# Designing a nanobody against ribonuclease VapC

The target is the bacterial ribonuclease VapC: MSTGYMLDTSICIEILRGRSAALNARLRSEHEPLHVSTVVVMELAVGPSKLADSRRAERLESFLARLDILAFDEDAARHTAAIRADLERRGRPIGPYDYQIAGHARSRGLTVVTRNTGEFERVAGLRVEDWSDVGKGVHE

The starting nanobody, numbered sequentially rather than by an antibody scheme: QVQLQESGGGLVQAGGSLRLSCAASGSDVSKSRMTWYRQAPGKQREWVATMRLDVSNRYASSVEGRFTLSRDNAKNTVYLQMNSLKPEDTAVYYCNLPRGFTDYWGQGTQVTVSS

Every structure and effect described here is a computational prediction, and none has been confirmed by experiment.

## Step 1: P98M

The P98M variant should, by prediction, bind far less tightly than the starting design. In the binder's CDR3 loop, P98 rests against R66 on a target helix. With methionine, no reliable binding arrangement emerges. Proline restricts the backbone, so it may hold CDR3 in a shape that a long, flexible side chain cannot maintain. The starting design remains the current lead.

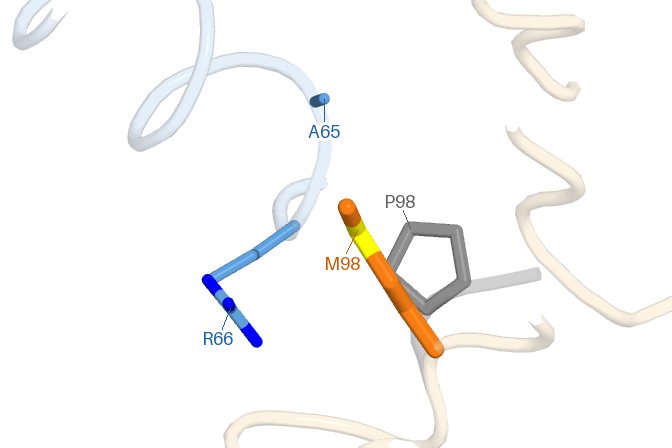
P98M near target A65 and R66, with the old side chain in gray, the new one in orange and target residues in blue. Dashes in these pictures mark polar contacts in a single prediction; a bond that most other predictions lack is treated as absent in the text.

## Step 2: R58K + G100S

When R58K + G100S is introduced, the predicted complex is weaker. The binder's R58, in CDR2, lies against target E61 and forms a salt bridge with it, while G100 in CDR3 only grazes target R66. The variant cannot be placed with confidence. Lysine keeps the charge but lacks arginine's broad hydrogen-bonding tip, and serine reduces the backbone freedom that glycine allows. Either could be responsible, and neither is kept.

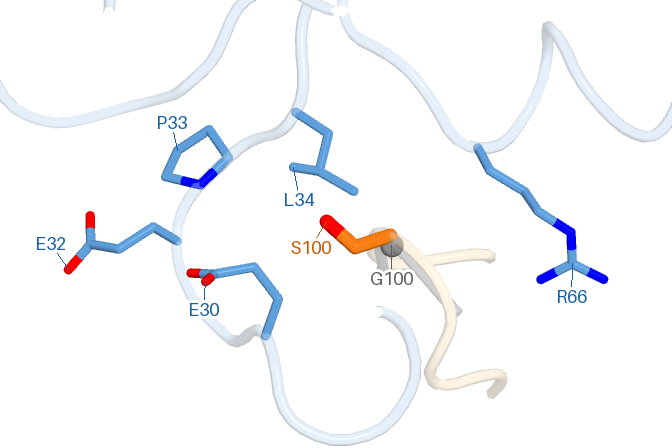
G100S with target E30, E32, P33, L34 and R66.

## Step 3: S32A + R52K

What S32A + R52K does to predicted binding is essentially nothing. Binder position 32, in CDR1, has no consistent target contact as either serine or alanine. In CDR2, R52 only brushes target I69, whereas K52 forms a salt bridge with target E61. Elsewhere, binder F101 gains contact with target L67, and binder R33 stops resting against target D68. A new salt bridge evidently need not bring a net gain, and the current lead stands.

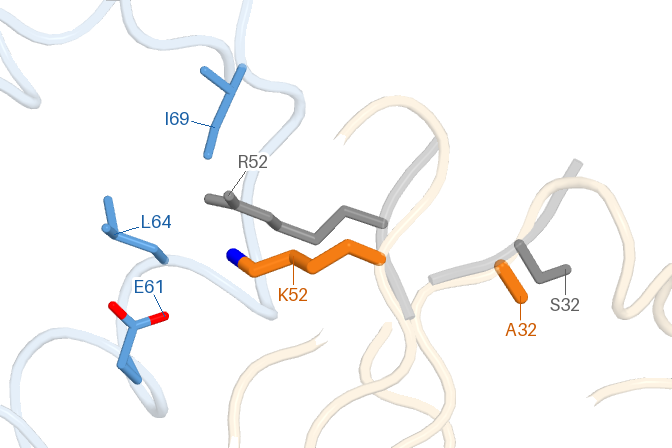
R52K + S32A with target E61, L64 and I69.

## Step 4: R58D + F101A

The R58D + F101A variant is expected to bind much less tightly than the current lead. The binder's F101, in CDR3, sits in a largely hydrophobic pocket formed by target I15, L27, L34, F63 and R66. Alanine removes that ring, while aspartate at binder position 58 puts a negative charge where arginine paired with target E61. No dependable complex is found. Both replacements are plausible causes, and both are discarded.

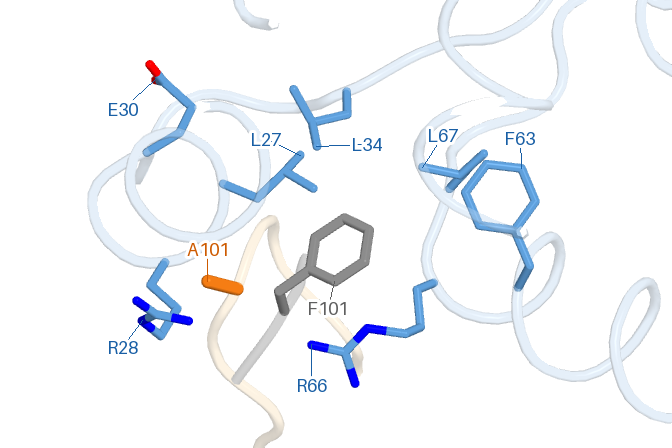
F101A with target L27, R28, E30, L34, F63, R66 and L67.

## Step 5: T35I + R58T

With T35I + R58T, the modelled complex is weaker. The binder's T35, in CDR1, makes only marginal contact with target A65, and isoleucine adds bulk there. Threonine at binder position 58 is too short and uncharged to reproduce the salt bridge to target E61. The variant's placement is uncertain and the two effects cannot be separated. The current lead is unchanged.

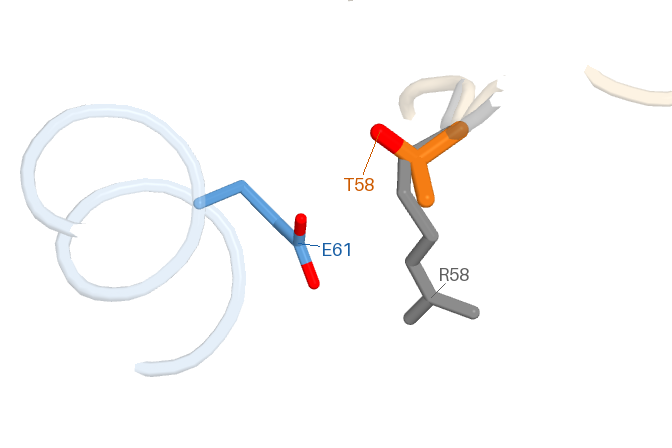
R58T beside target E61, with the variant laid onto the earlier design's pose.

## Step 6: R58N

The predicted effect of R58N is to reduce binding. Asparagine hardly reaches target E61, so the salt bridge and close packing disappear. The binder's R33 also loses a hydrogen bond to the backbone of target L67 and its packing against D68. This single replacement suggests that arginine's reach and charge matter at position 58, consistent with every earlier variant there. R58 stays.

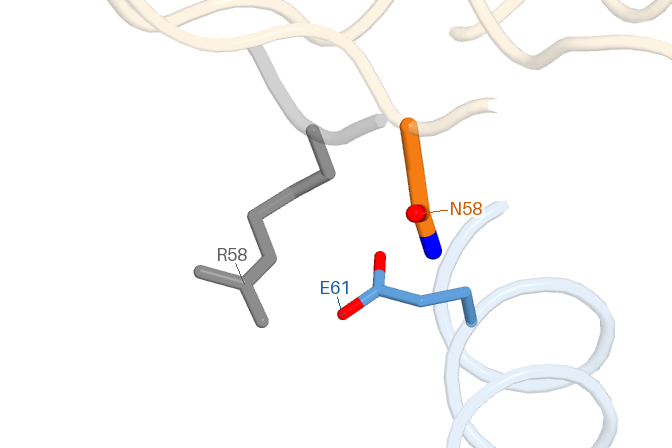
R58N beside target E61.

## Step 7: R52Y + T102R

The R52Y + T102R variant should bind more tightly than the current lead, according to the prediction. Where binder R52 merely skimmed target I69, Y52 lies across L64, A65 and I69 and hydrogen-bonds to the backbone of A65. Tyrosine suits such a patch, with a ring to cover nonpolar surface and a hydroxyl to meet the main chain.

In CDR3, T102 had no lasting contact. R102 reaches the backbone of target R28 with a hydrogen bond, and both leans on and hydrogen-bonds to H31 in the adjoining target loop. Either replacement may supply the gain, and both enter the new current lead.

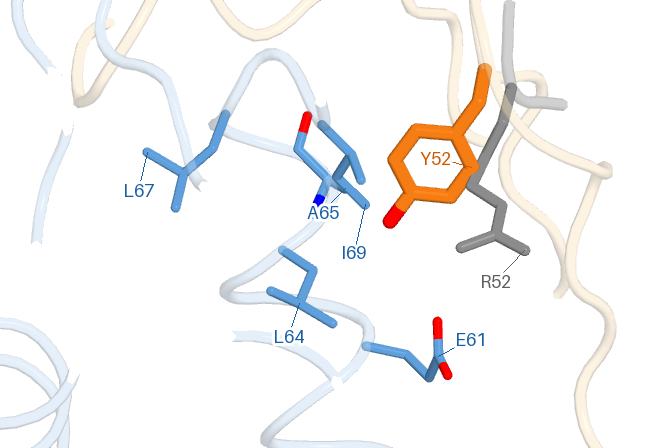
R52Y with target E61, L64, A65, L67 and I69.

## Step 8: P98E + R102D

When P98E + R102D is introduced, the computed complex is far weaker. In the current lead, binder P98 rests against target A65 and R66, and R102 engages target R28 and H31. The variant has no trustworthy placement. Acidic side chains might seem good partners for the target's arginines, but these remove proline's constraint and arginine's reach, and add negative charge near target E30. Neither is retained.

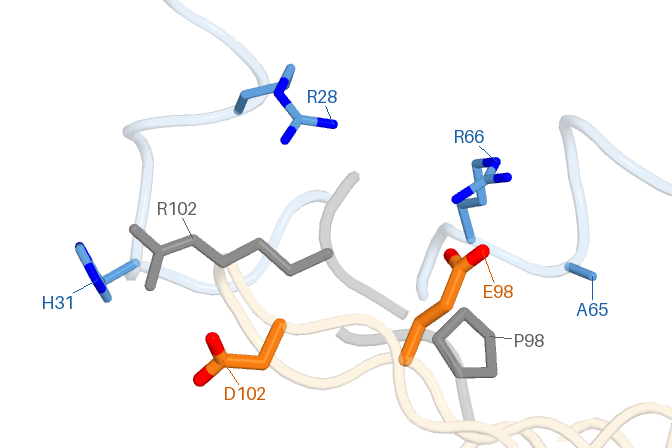
P98E + R102D with target R28, H31, A65 and R66, the variant laid onto the earlier design's pose.

## Step 9: P98E + F101D

What P98E + F101D does to predicted binding is reduce it sharply. Again no reliable complex forms. Besides losing the proline beside target A65 and R66, the binder offers a charged carboxylate to the pocket around target I15, L27, L34 and F63. Burying that charge would probably be costly, although P98E prevents us from blaming it alone. The current lead stands.

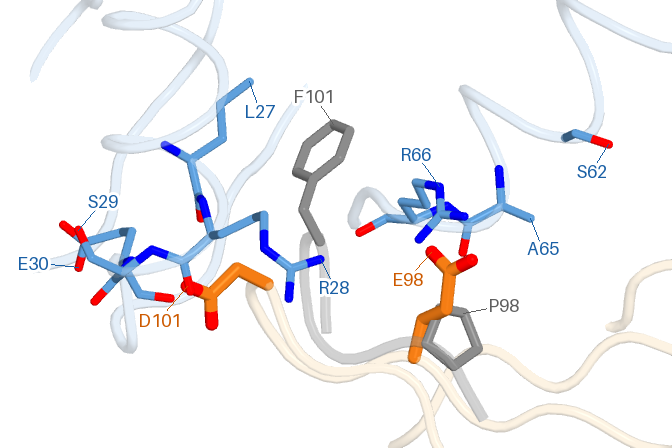
F101D + P98E with target L27, R28, S29, E30, S62, A65 and R66, the variant laid onto the earlier design's pose.

## Step 10: R33N + F101W

The R33N + F101W variant is predicted to bind more tightly than the current lead. The binder's W101 keeps the phenylalanine's pocket contacts and adds target L67, suggesting that the larger ring fills the space more fully.

In CDR1, R33 hydrogen-bonded to the backbone of target A65, R66 and L67, lay against A65, L67 and D68, and formed a salt bridge with D68. N33 keeps only the backbone bonds to A65 and L67. Binder W47 also loses contact with target E58, and binder P98 with target A65. The D68 salt bridge thus appears dispensable here, though we cannot tell whether N33 helps or is merely tolerated. Both replacements join the current lead.

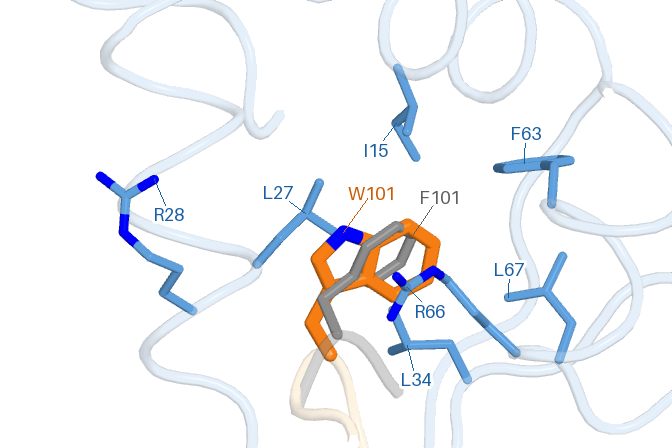
F101W with target I15, L27, R28, L34, F63, R66 and L67.

## Step 11: R102Q

With R102Q, the predicted complex is about as tight as before. By now, binder R102 makes only glancing contact with target R28, H31 and R66. Glutamine hydrogen-bonds to the R28 backbone and rests against H31, while the backbone of binder W101 gains a hydrogen bond to that of target E30. These contacts bring no clear advantage, and a positive charge seems unnecessary here. R102 stays.

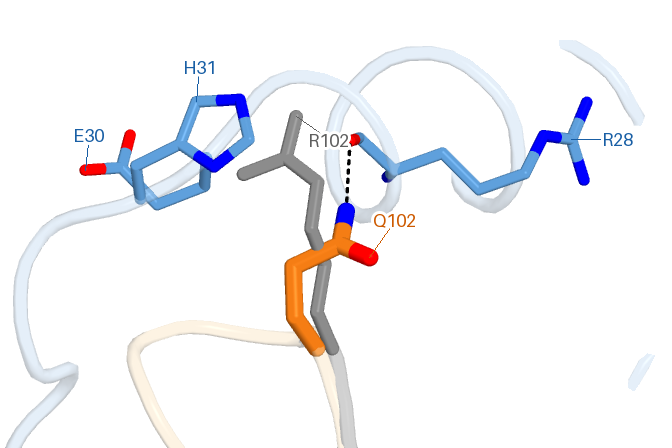
R102Q with target R28, E30 and H31.

## Step 12: L53I + R102W

The computed effect of L53I + R102W on binding is negligible. Binder position 53, in CDR2, just brushes target D68 with either side chain. W102 lies against target R28 and H31 and hydrogen-bonds to the R28 backbone, and the backbone of binder W101 gains bonds to target E30 and R66. The added contacts do not explain the flat result, but position 102 appears to accept quite different side chains. The current lead is kept.

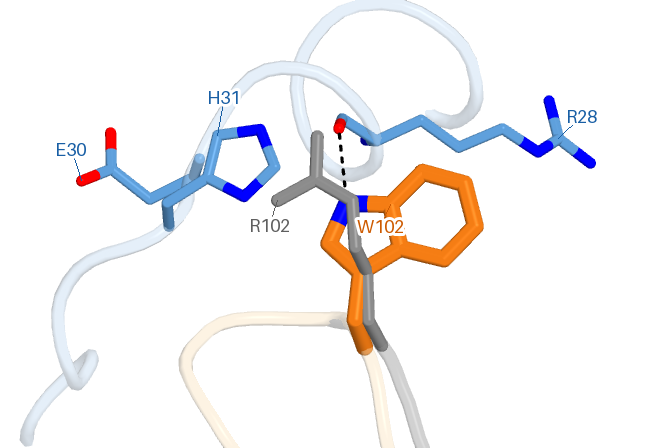
R102W with target R28, E30 and H31.

## Step 13: T35R

The T35R variant is expected to bind less tightly than the current lead. Arginine presses against target A65, which threonine scarcely touched, but brings its positive charge close to target R66. The hydrogen bond from binder framework residue Y37 to target S62 is lost. The binder's G100 backbone gains a bond to R66, and binder E46 moves away from the like-charged target E58, but repulsion and crowding probably outweigh these benefits. T35 stays.

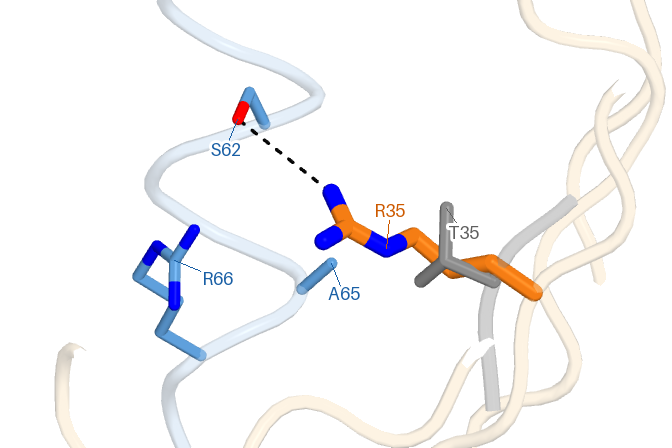
T35R with target S62, A65 and R66.

## Step 14: G100T + D103R

When G100T + D103R is introduced, the modelled complex is much weaker. The binder's G100 skimmed target E30, H31, E32 and R66, whereas T100 contacts target L34. Further along CDR3, D103 formed a salt bridge with target R66, and R103 instead sets a like charge against it. Binder W47, P98 and W101 gain contacts with target E58, A65 and R66, respectively, without rescuing the variant. Repulsion is a likely cause, though losing glycine may also strain the loop. Neither replacement is kept.

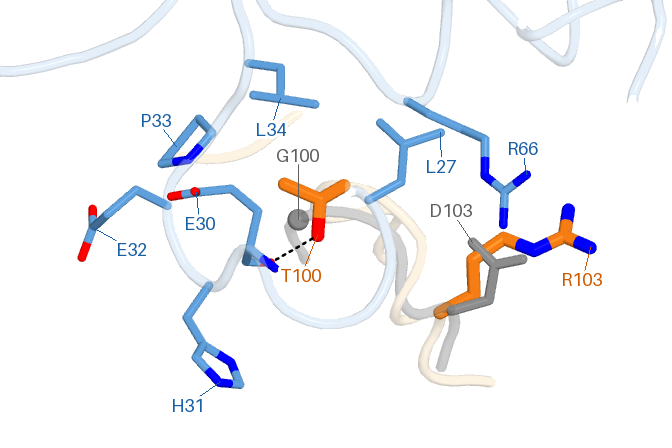
G100T + D103R with target L27, E30, H31, E32, P33, L34 and R66.

## Step 15: D103L

What D103L does to predicted binding is improve it. The binder gives up its salt bridge to target R66, and leucine nestles against that residue instead. The backbone of binder W101 gains hydrogen bonds to the target E30 backbone and to R66, though these also appeared in step 12 without benefit.

Arginine has a hydrocarbon stem as well as a charged tip. Covering it with leucine may be worth more than an ion pair that requires stripping water from aspartate. This replacement earns the gain alone and enters the current lead.

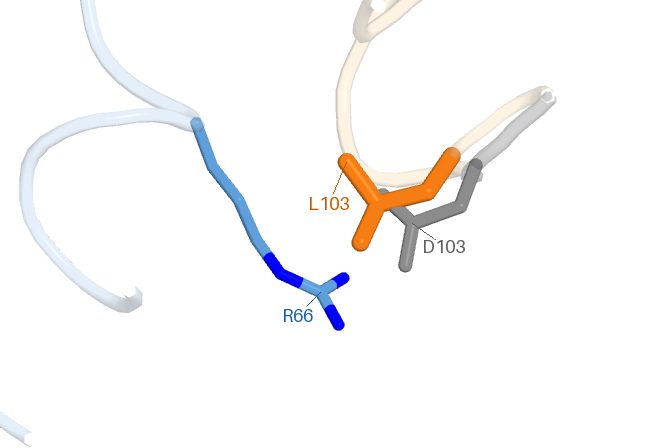
D103L beside target R66.

## Step 16: T35Y + L103I

The T35Y + L103I variant should bind far less tightly than the current lead, by prediction. The binder's I103 still contacts target R66, and Y35 lies against target A65 and R66, where threonine only grazed A65. However, binder Y37 loses its hydrogen bond to target S62, and binder Y52 loses both its packing and its hydrogen bond at A65.

New contacts link binder W47, Y52 and the S61 backbone to target S62, E61 and E58, respectively. Bulk at position 35 may be displacing its neighbors, as step 13 suggested, but isoleucine's share is unknown. Both are dropped.

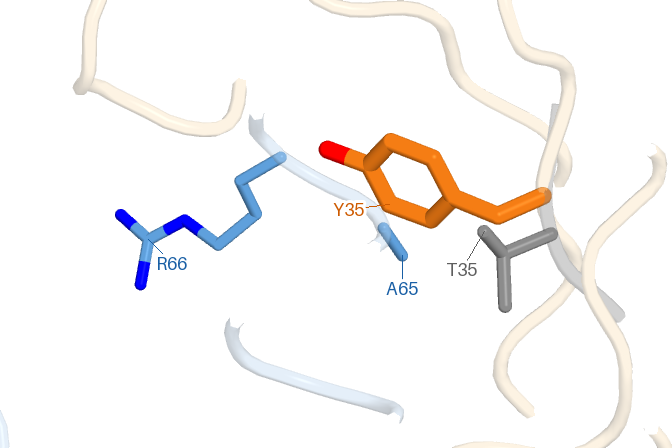
T35Y with target A65 and R66.

## Step 17: Y52F + D54V

With Y52F + D54V, the predicted complex is far weaker, and the binder adopts a different pose. Its F52 leaves target L64, A65 and I69 for E61. Binder D54 in CDR2 lightly touched target I69 and L70, whereas V54 rests against E61 and bonds to it through the backbone. Losing the tyrosine hydroxyl may release an anchor at A65, but valine could equally drive the rearrangement. The current lead stands.

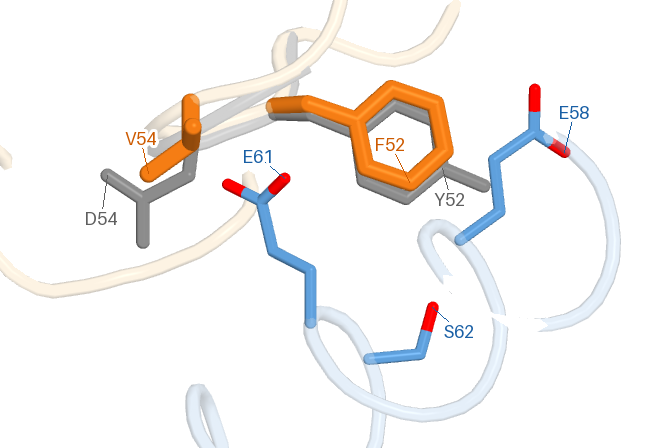
Y52F + D54V with target E58, E61 and S62, the old binder laid onto the new pose.

## Step 18: Y52M + P98G

The expected effect of Y52M + P98G is to reduce binding. The binder's M52 keeps contact with target I69 but loses L64 and A65, including the backbone hydrogen bond. G98 has no steady contact where proline met target R66. Less surface coverage and a looser CDR3 are both reasonable explanations, and neither replacement is kept.

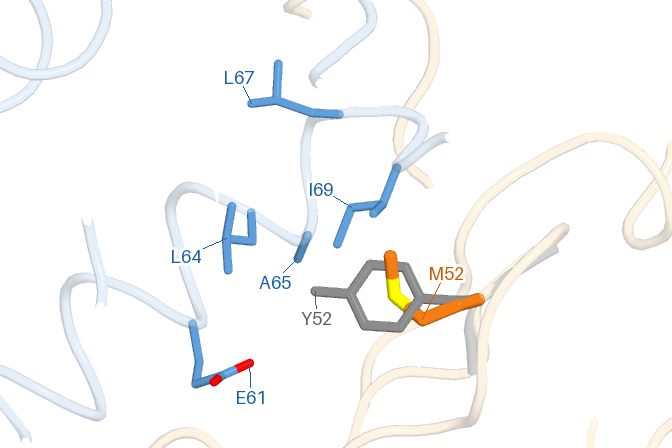
Y52M with target E61, L64, A65, L67 and I69.

## The resulting design

The best design is the one from step 15, carrying R33N + R52Y + F101W + T102R + D103L. It is predicted to bind far more tightly than the starting nanobody, with a confidently modelled interface.

Its sequence is: QVQLQESGGGLVQAGGSLRLSCAASGSDVSKSNMTWYRQAPGKQREWVATMYLDVSNRYASSVEGRFTLSRDNAKNTVYLQMNSLKPEDTAVYYCNLPRGWRLYWGQGTQVTVSS

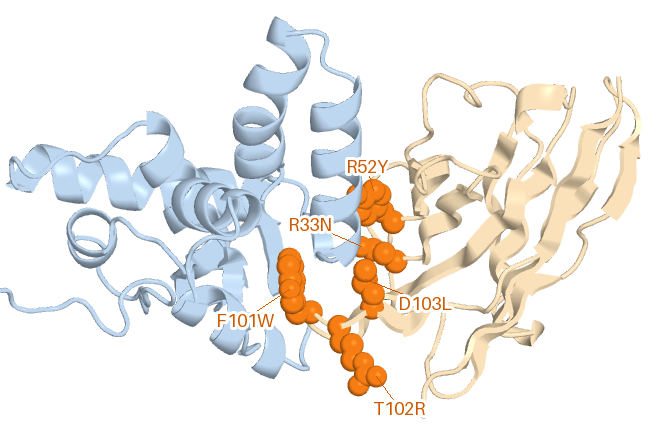
The whole final complex, with the target in pale blue, the binder in pale orange and side chains that differ from the start as orange spheres.

## What this target wants from a binder

The predictions favor a large aromatic at binder position 101, with tryptophan filling the pocket of target I15, L27, F63, R66 and L67. Around target R66, they favor proline at binder position 98 and leucine at 103, where nonpolar contact outperforms a salt bridge.

Along the same target helix, they favor binder Y52 covering L64, A65 and nearby I69 while bonding to the A65 backbone, and binder R58 pairing with E61. Binder N33 supplies hydrogen bonds to the target backbone, Y37 bonds to target S62, and W47, T50 and V55 rest against target E61, A65 and I69. Position 102 is permissive, accepting arginine, glutamine or tryptophan.

The predictions argue against bulk at binder position 35, extra positive charge beside target R66, and shortening R58. On the less certain evidence of paired replacements, they also disfavor small or acidic residues at 101, acidic residues at 98 and 102, and giving up Y52 or G100.